Student: The target is an M67 family metallopeptidase from Cyanobacteriota: MIAHAERTYPEECCGLLMGYVDRQSAPERRTLVEVFPVVNAWSLTVANELATVIPEALAGLKRAKTERYWIDPRDLLQAQRYARDRQFRVIGVYHSHPDHVAIPSECDRRLAWPHYSYLIVSVHQGKSQETHSWYLDDRQQFQSETLLIQD

The starting design is a 68-residue minibinder: QLLPKDASPEAIDARLAETEAQAERLGISYQDLFDDAREFVDRNVDDLESAAHLVSRFQRRLLRKVNR

The two are predicted to dock like this:
């Protein structure tokens, strides 16, 4: 994950988080076992489609991969298959923030799913600094979490 | 959960829309619905490009509902 974020700088990198979920706890507890890196699929086509879903200013019709990421549905399906074959669940998404803090943007919030972990890597001048994990609460606001990591 | 063999993309799309309506009535989370829809499409559509197209359309439909 860190190496992926650094080599993709100054663009945002992204990928899927693989592991387990404990649905008995409140909030749910997720354990990261493995990451599934993908190519950031952000494009003008994606931006135009998102402008029909969220306010155009947030969709970022003039924004590049330096400020936006997107996971191609083909990669999402392949990640799901990979997880199933290994008895994992897709438990969330990671992405990098080049030259910004590891805090979700409003665009991140609007496109986020509940019950997923959102892991953000801050990369300053090509070097990773901080990694923070977030989840959406019942009011669709990001809250900080401690994501368990299994090594 | 399976459709007849060689189901058209339209039949799969209609089944996804029907499943969405049921989830709203039952209070099932949109994330669980999206996870189930990806599994359903993966099992019923052999061509990755076609499967990705269906998943993308369904994802946008669910995102509109979440962002209303």
């Amino acid at each position: 994950m860190i190496a992926h974020a650094e080599r993709t700088y100054p663009e945002e990198c992204c990928g899927l988080l693989m592991g387990y979920v404990d649905r008995q706890s409140a909030p749910e507890r997720r354990t990261l076992v493995e990451v599934f890196p993908v190519v950031n699929a952000w494009s003008l086509t994606v931006a135009n489609e998102l402008a029909t879903v969220i306010p155009e200013a947030l969709a970022g019709l003039k924004r590049a991969k330096t400020e936006r990421y997107w996971i191609d549905p083909r990669d999402l399906l392949q990640a799901q298959r990979y997880a199933r074959d290994r008895q994992f669940r897709v438990i969330g998404v990671y992405h990098s923030h080049p030259d910004h803090v590891a805090i979700p943007s409003e665009c991140d919030r609007r496109l986020a799913w509940p019950h997923y972990s959102y892991l953000i890597v801050s990369v300053h001048q090509g070097k990773s600094q901080e990694t923070h994990s977030w989840y959406l609460d019942d009011r669709q606001q990001f809250q900080s979490e401690t994501l368990l990591i299994q090594d | 959960q399976l459709l007849p063999k060689d189901a058209s993309p339209e039949a799969i799309d209609a089944r996804l829309a029907e499943t969405e309506a049921q989830a709203e009535r039952l209070g099932i989370s949109y994330q669980d619905l999206f996870d189930d829809a990806r599994e359903f499409v993966d099992r019923n559509v052999d061509d990755l490009e076609s499967a990705a197209h269906l998943v993308s359309r369904f994802q946008r439909r669910l995102l509109r509902k979440v962002n209303r």

Where do they meet?

Tutor: Binder helices 2 and 3 cover the target's nonpolar P73, L76, L77 and W113, while acidic binder residues pair with its R74, R81 and R84. All structures and binding outcomes here are computed predictions, not measurements.

Student: Binder A51, in helix 3, grazes target L77. How does A51L compare with the start in affinity?

Tutor: It is predicted to fall short, with no reliable placement on the target. Leucine may need more room than there is.

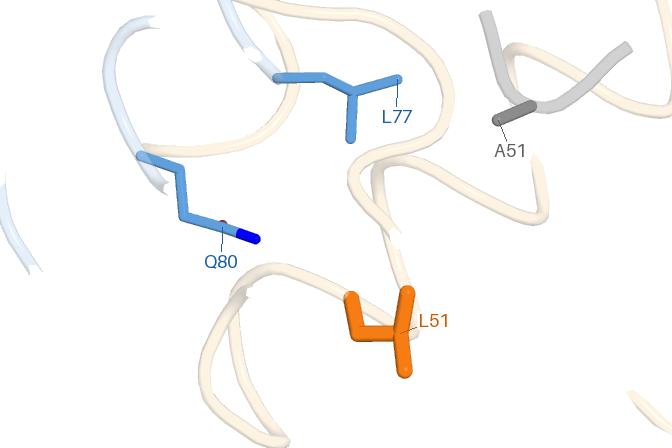
A51L overlaid on the earlier pose near target L77 and Q80, with the old side chain gray, the new orange and target residues blue. The close-ups each come from a single predicted structure, whose polar contacts are dashed; the text follows the consensus of the predictions, so the two can differ.

Student: Binder V66, in helix 3, brushes target W113 and Q140. Would V66L make the complex more or less stable?

Tutor: More stable, as modelled, so it is kept. Leucine rests against target W113 and P114, probably because its longer nonpolar chain reaches those rings. Binder Y30 also gains contact with W113.

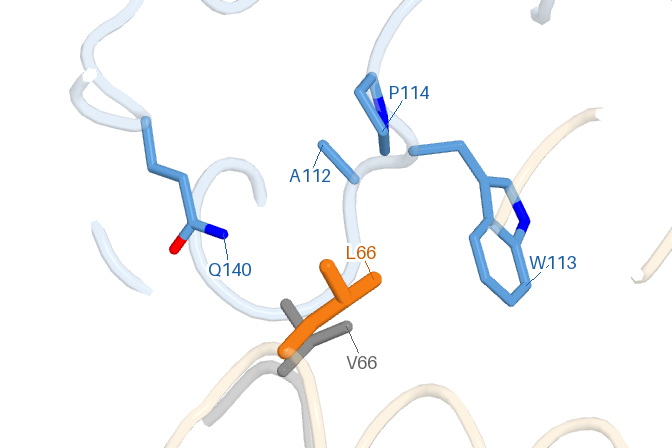
V66L with target W113, P114 and Q140.

Student: Binder A52, in helix 3, sits against target P73 and R74. Might A52V bind more poorly?

Tutor: Yes, far poorer binding is expected, and no dependable pose emerges. This spot seems too tight for a branched side chain.

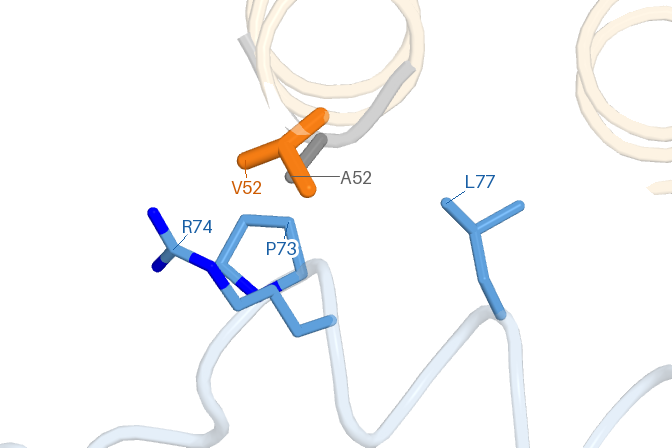
A52V with target P73, R74 and L77.

Student: Binder L62, in helix 3, leans on target W113. What's the verdict on L62R?

Tutor: Unfavourable, with weaker predicted binding. Arginine still meets W113, but binder Q31 loses that ring and binder Q59 loses target W70. A charge may suit this nonpolar patch poorly.

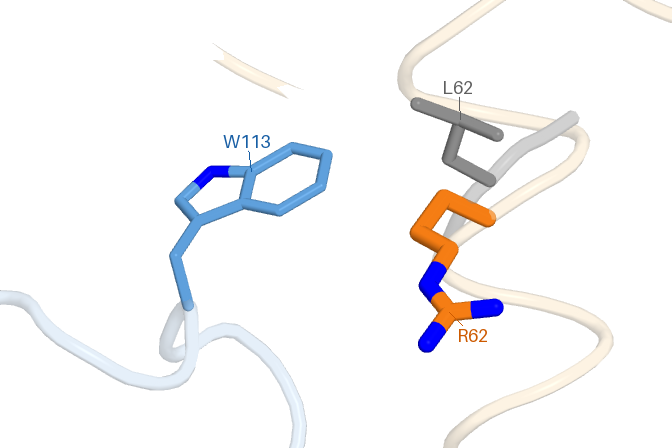
L62R with target W113.

Student: Binder L66 lies against target W113 and P114. How does L66S compare with the best design so far?

Tutor: Its predicted affinity is lower. Serine only skims target Q140, and is presumably too short and polar to cover the rings.

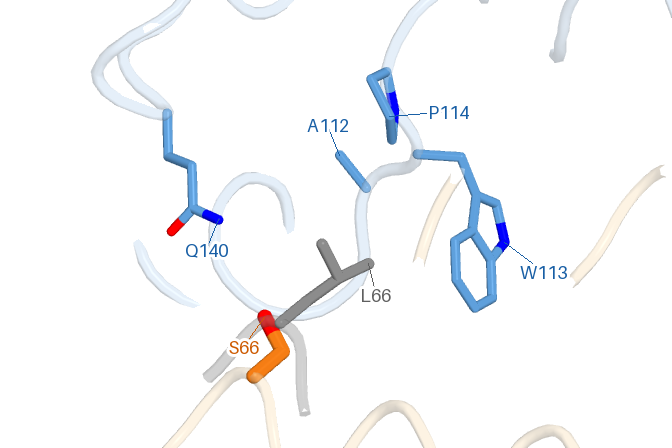
L66S with target W113, P114 and Q140.

Student: Binder Q31, in helix 2, touches target W113, P114 and Y116. What does Q31L do to the stability of the complex?

Tutor: The computed complex is less stable. Leucine keeps W113 and P114 but loses Y116, and binder Y30 comes off W113. Glutamine's longer, polar side chain may fit better beside the tyrosine.

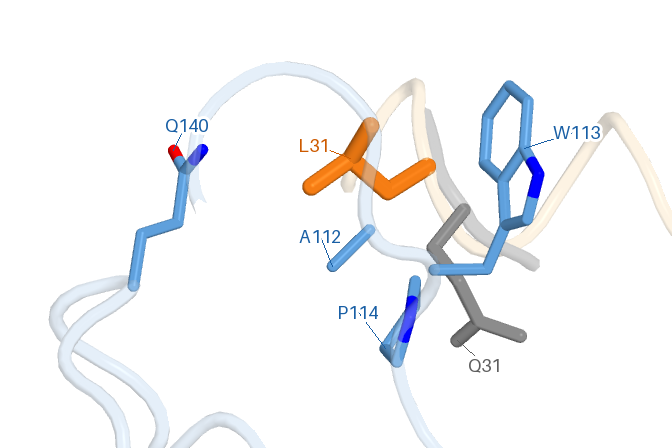
Q31L with target W113 and P114, the old binder overlaid on the new pose.

Student: Binder R38, in helix 2, contacts target L76 and hydrogen-bonds to Q80. Might R38K weaken binding?

Tutor: No, it is predicted to bind better, and joins V66L in the best design so far. Lysine lies along target L77 and Q80. Its slimmer tip may fit more easily, though the contacts offer no clear explanation.

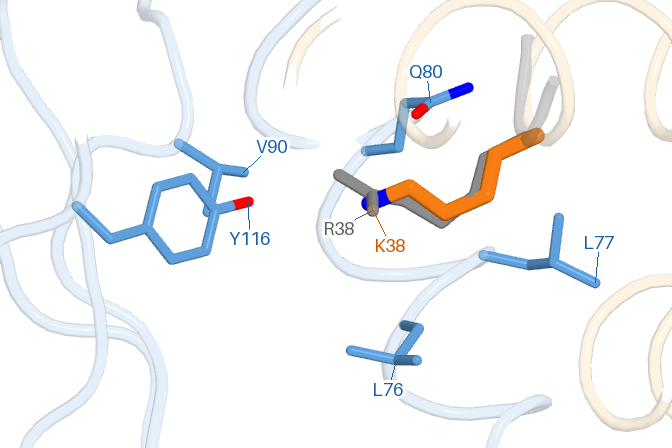
R38K with target L76, L77 and Q80.

Student: Binder F34, in helix 2, nestles against target L76 and W113, and binder A51 just reaches L77. What's the verdict on F34E/A51V?

Tutor: Much weaker predicted binding, without a trustworthy pose. Burying a charge in place of an aromatic ring is probably costly, but valine could contribute too.

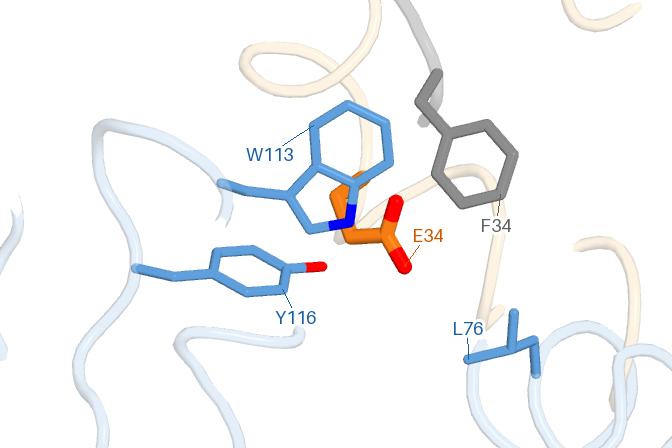
F34E overlaid on the earlier pose, with target L76, W113 and Y116.

Student: In helix 3, binder R60 touches target V53 and forms a salt bridge with target E49, while binder L63 contacts L111 and W113. How does R60F/L63Q compare?

Tutor: In predicted affinity it closely matches the best design so far, and is not kept. Phenylalanine meets target E49, L50 and W70, while glutamine hydrogen-bonds to the backbone of target L111. These gains may offset the lost salt bridge and W113 contact.

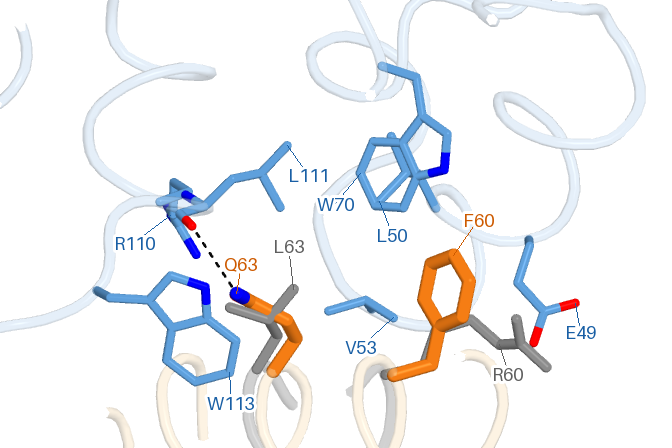
R60F/L63Q with target E49, L50, W70, L111 and W113.

Student: Binder Q22, in helix 1, has no lasting target contact. Would Q22E make the complex more or less stable?

Tutor: About equally stable by prediction, so Q22 stays. Glutamate makes no steady contact either, which probably explains the indifference.

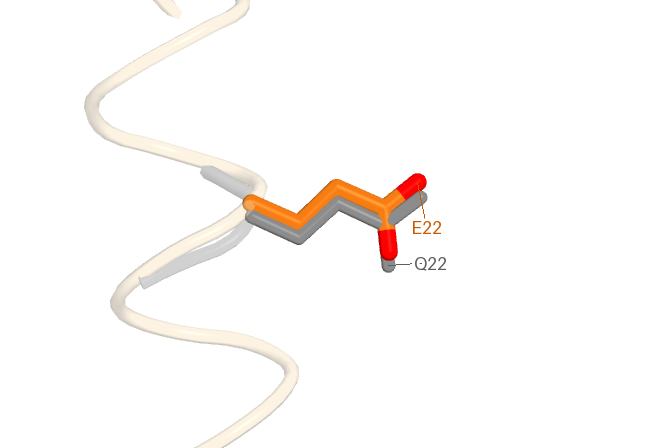
Q22E, with no target residue near enough to draw.

Student: Might F34N, replacing the binder ring against target L76 and W113, bind more poorly?

Tutor: Yes, much poorer binding is expected, and its placement is uncertain. Asparagine is neutral and the only substitution here, which suggests that losing the large nonpolar ring is damaging even without an added charge.

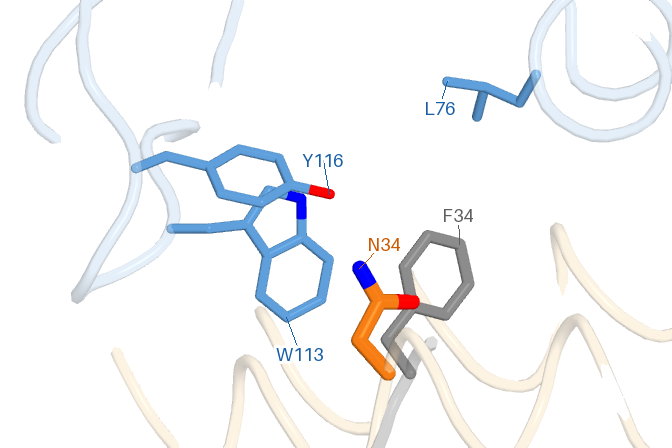
F34N with target L76, W113 and Y116.

Student: Binder E39, in helix 2, grazes target Q80. Binder N67, in helix 3, hydrogen-bonds to the backbone and side chain of target R110. What's the verdict on E39D/N67D?

Tutor: Strongly unfavourable in the prediction, although D39 forms a salt bridge with target R84, and D67 with R110. The lost asparagine hydrogen bonds may matter, as may binder R43 nearing the like-charged target R84. Neither substitution can be blamed alone.

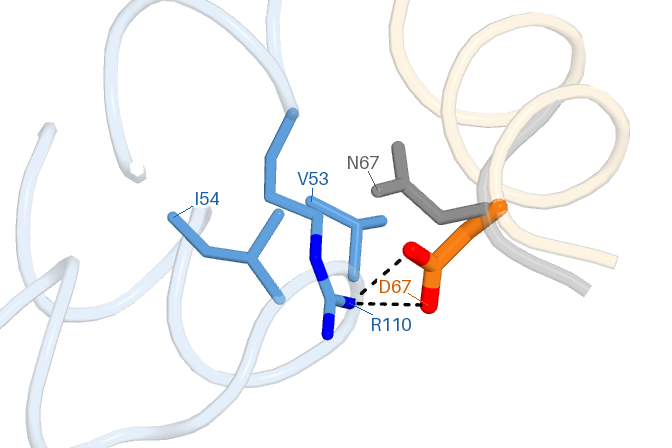
N67D with target V53, I54 and R110.

Student: Binder L66 covers target W113 and P114, and its backbone now hydrogen-bonds to Q140. How does L66R compare?

Tutor: It falls short in predicted affinity. Arginine hydrogen-bonds to target Q140 and the backbone of R109, R110 and A112, but leaves the rings and approaches R109's positive charge. The new bonds apparently cannot compensate.

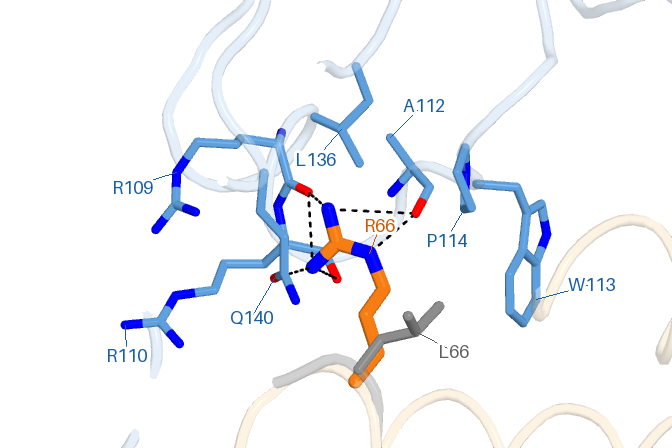
L66R with target R109, R110, A112, W113 and Q140.

Student: Binder D13 and T19, in helix 1, make no steady target contact. Would D13E/T19S give a more or less stable complex?

Tutor: More stable, as computed, and both are carried forward. Neither new residue engages the target, and binder R60 loses target V53, so the contacts do not explain the gain.

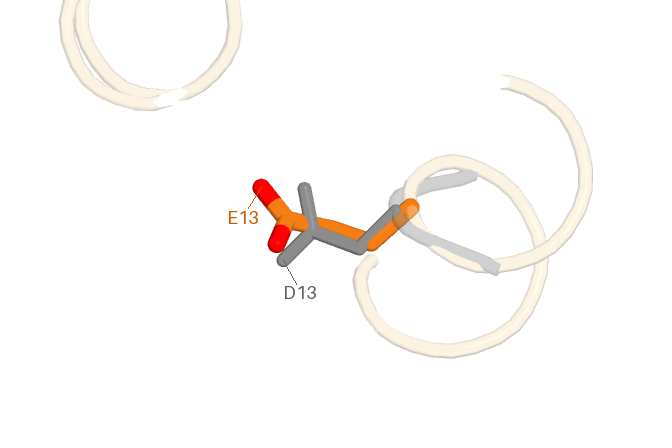
D13E, with no target residue near enough to draw.

Student: Binder N67 rests on target I54 and hydrogen-bonds to R110. Might N67Y weaken binding?

Tutor: Yes, a large loss is predicted, with no convincing pose. Tyrosine is probably too bulky to reproduce asparagine's close hydrogen bonds.

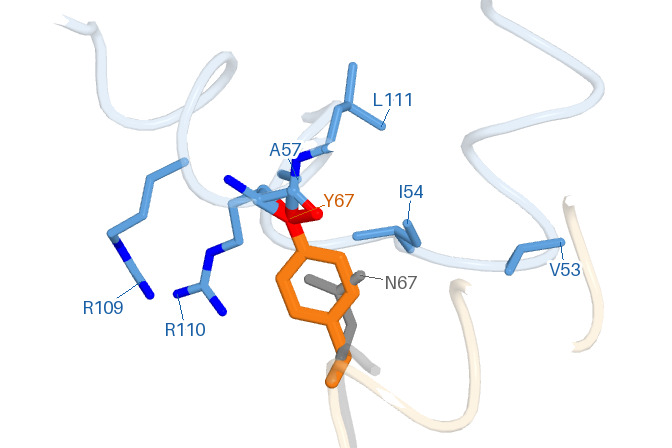
N67Y with target V53, I54 and R110.

Student: Binder V45, in a loop, has no persistent target contact. What's the verdict on V45T?

Tutor: Neutral: predicted binding is about unchanged, and valine stays. Threonine is similar in size and also stays off the target. A hydrogen bond appears between binder D35 and target Y116, without evident benefit.

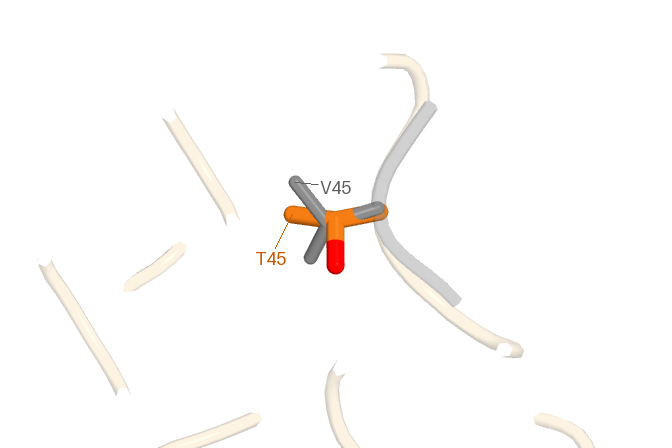
V45T, with no target residue near enough to draw.

Student: Binder K38 lies on target L77 and now hydrogen-bonds to Q80, while binder L62 touches W113. How does K38I/L62M compare?

Tutor: This variant is predicted to bind more weakly than the best design so far. Isoleucine contacts target L76, L77 and Q80 without the hydrogen bond, and methionine loses W113, as do binder Y30 and Q31. Either substitution could be responsible.

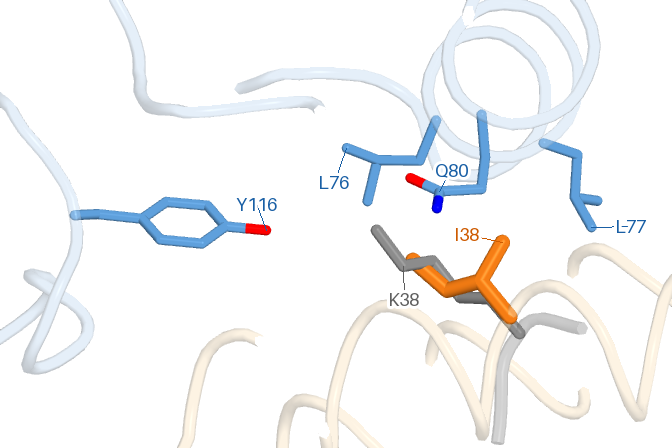
K38I with target L76, L77, Q80 and Y116.

Student: Which design is best overall?

Tutor: The one carrying D13E/T19S/R38K/V66L, predicted to bind far better than the start, with a confidently modelled interface: QLLPKDASPEAIEARLAESEAQAERLGISYQDLFDDAKEFVDRNVDDLESAAHLVSRFQRRLLRKLNR

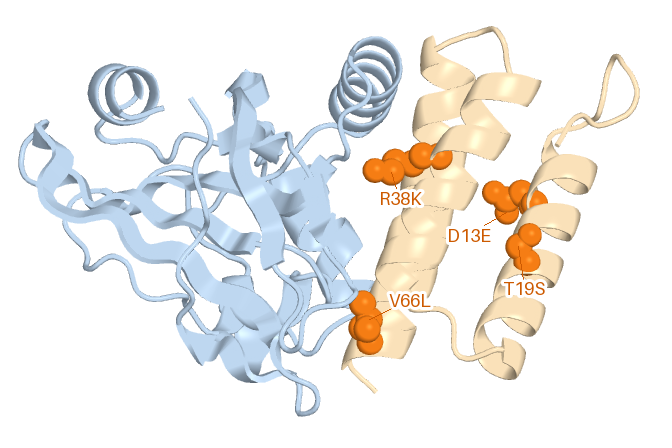
The final complex, with the target pale blue, the binder pale orange and side chains that differ from the start as orange spheres.

Student: So what does this target want from a binder?

Tutor: The predictions favour nonpolar cover around target W113, P114 and L76: an aromatic ring at binder position 34 and leucines at 62 and 66, supported by Y30 and Q31. They favour small alanines at binder 51 and 52, lysine at 38 beside target L77 and Q80, and asparagine at 67 to hydrogen-bond with target R110. The binder's acidic D32, E39, D42 and E49 pair with target arginines, though no variant isolates their value.

The things to avoid in the binder are extra bulk at 51, 52 or 67, polar or charged replacements at 34, 62 or 66, and leucine at 31. Added salt bridges or hydrogen bonds need not improve predicted binding when they displace contacts that already fit.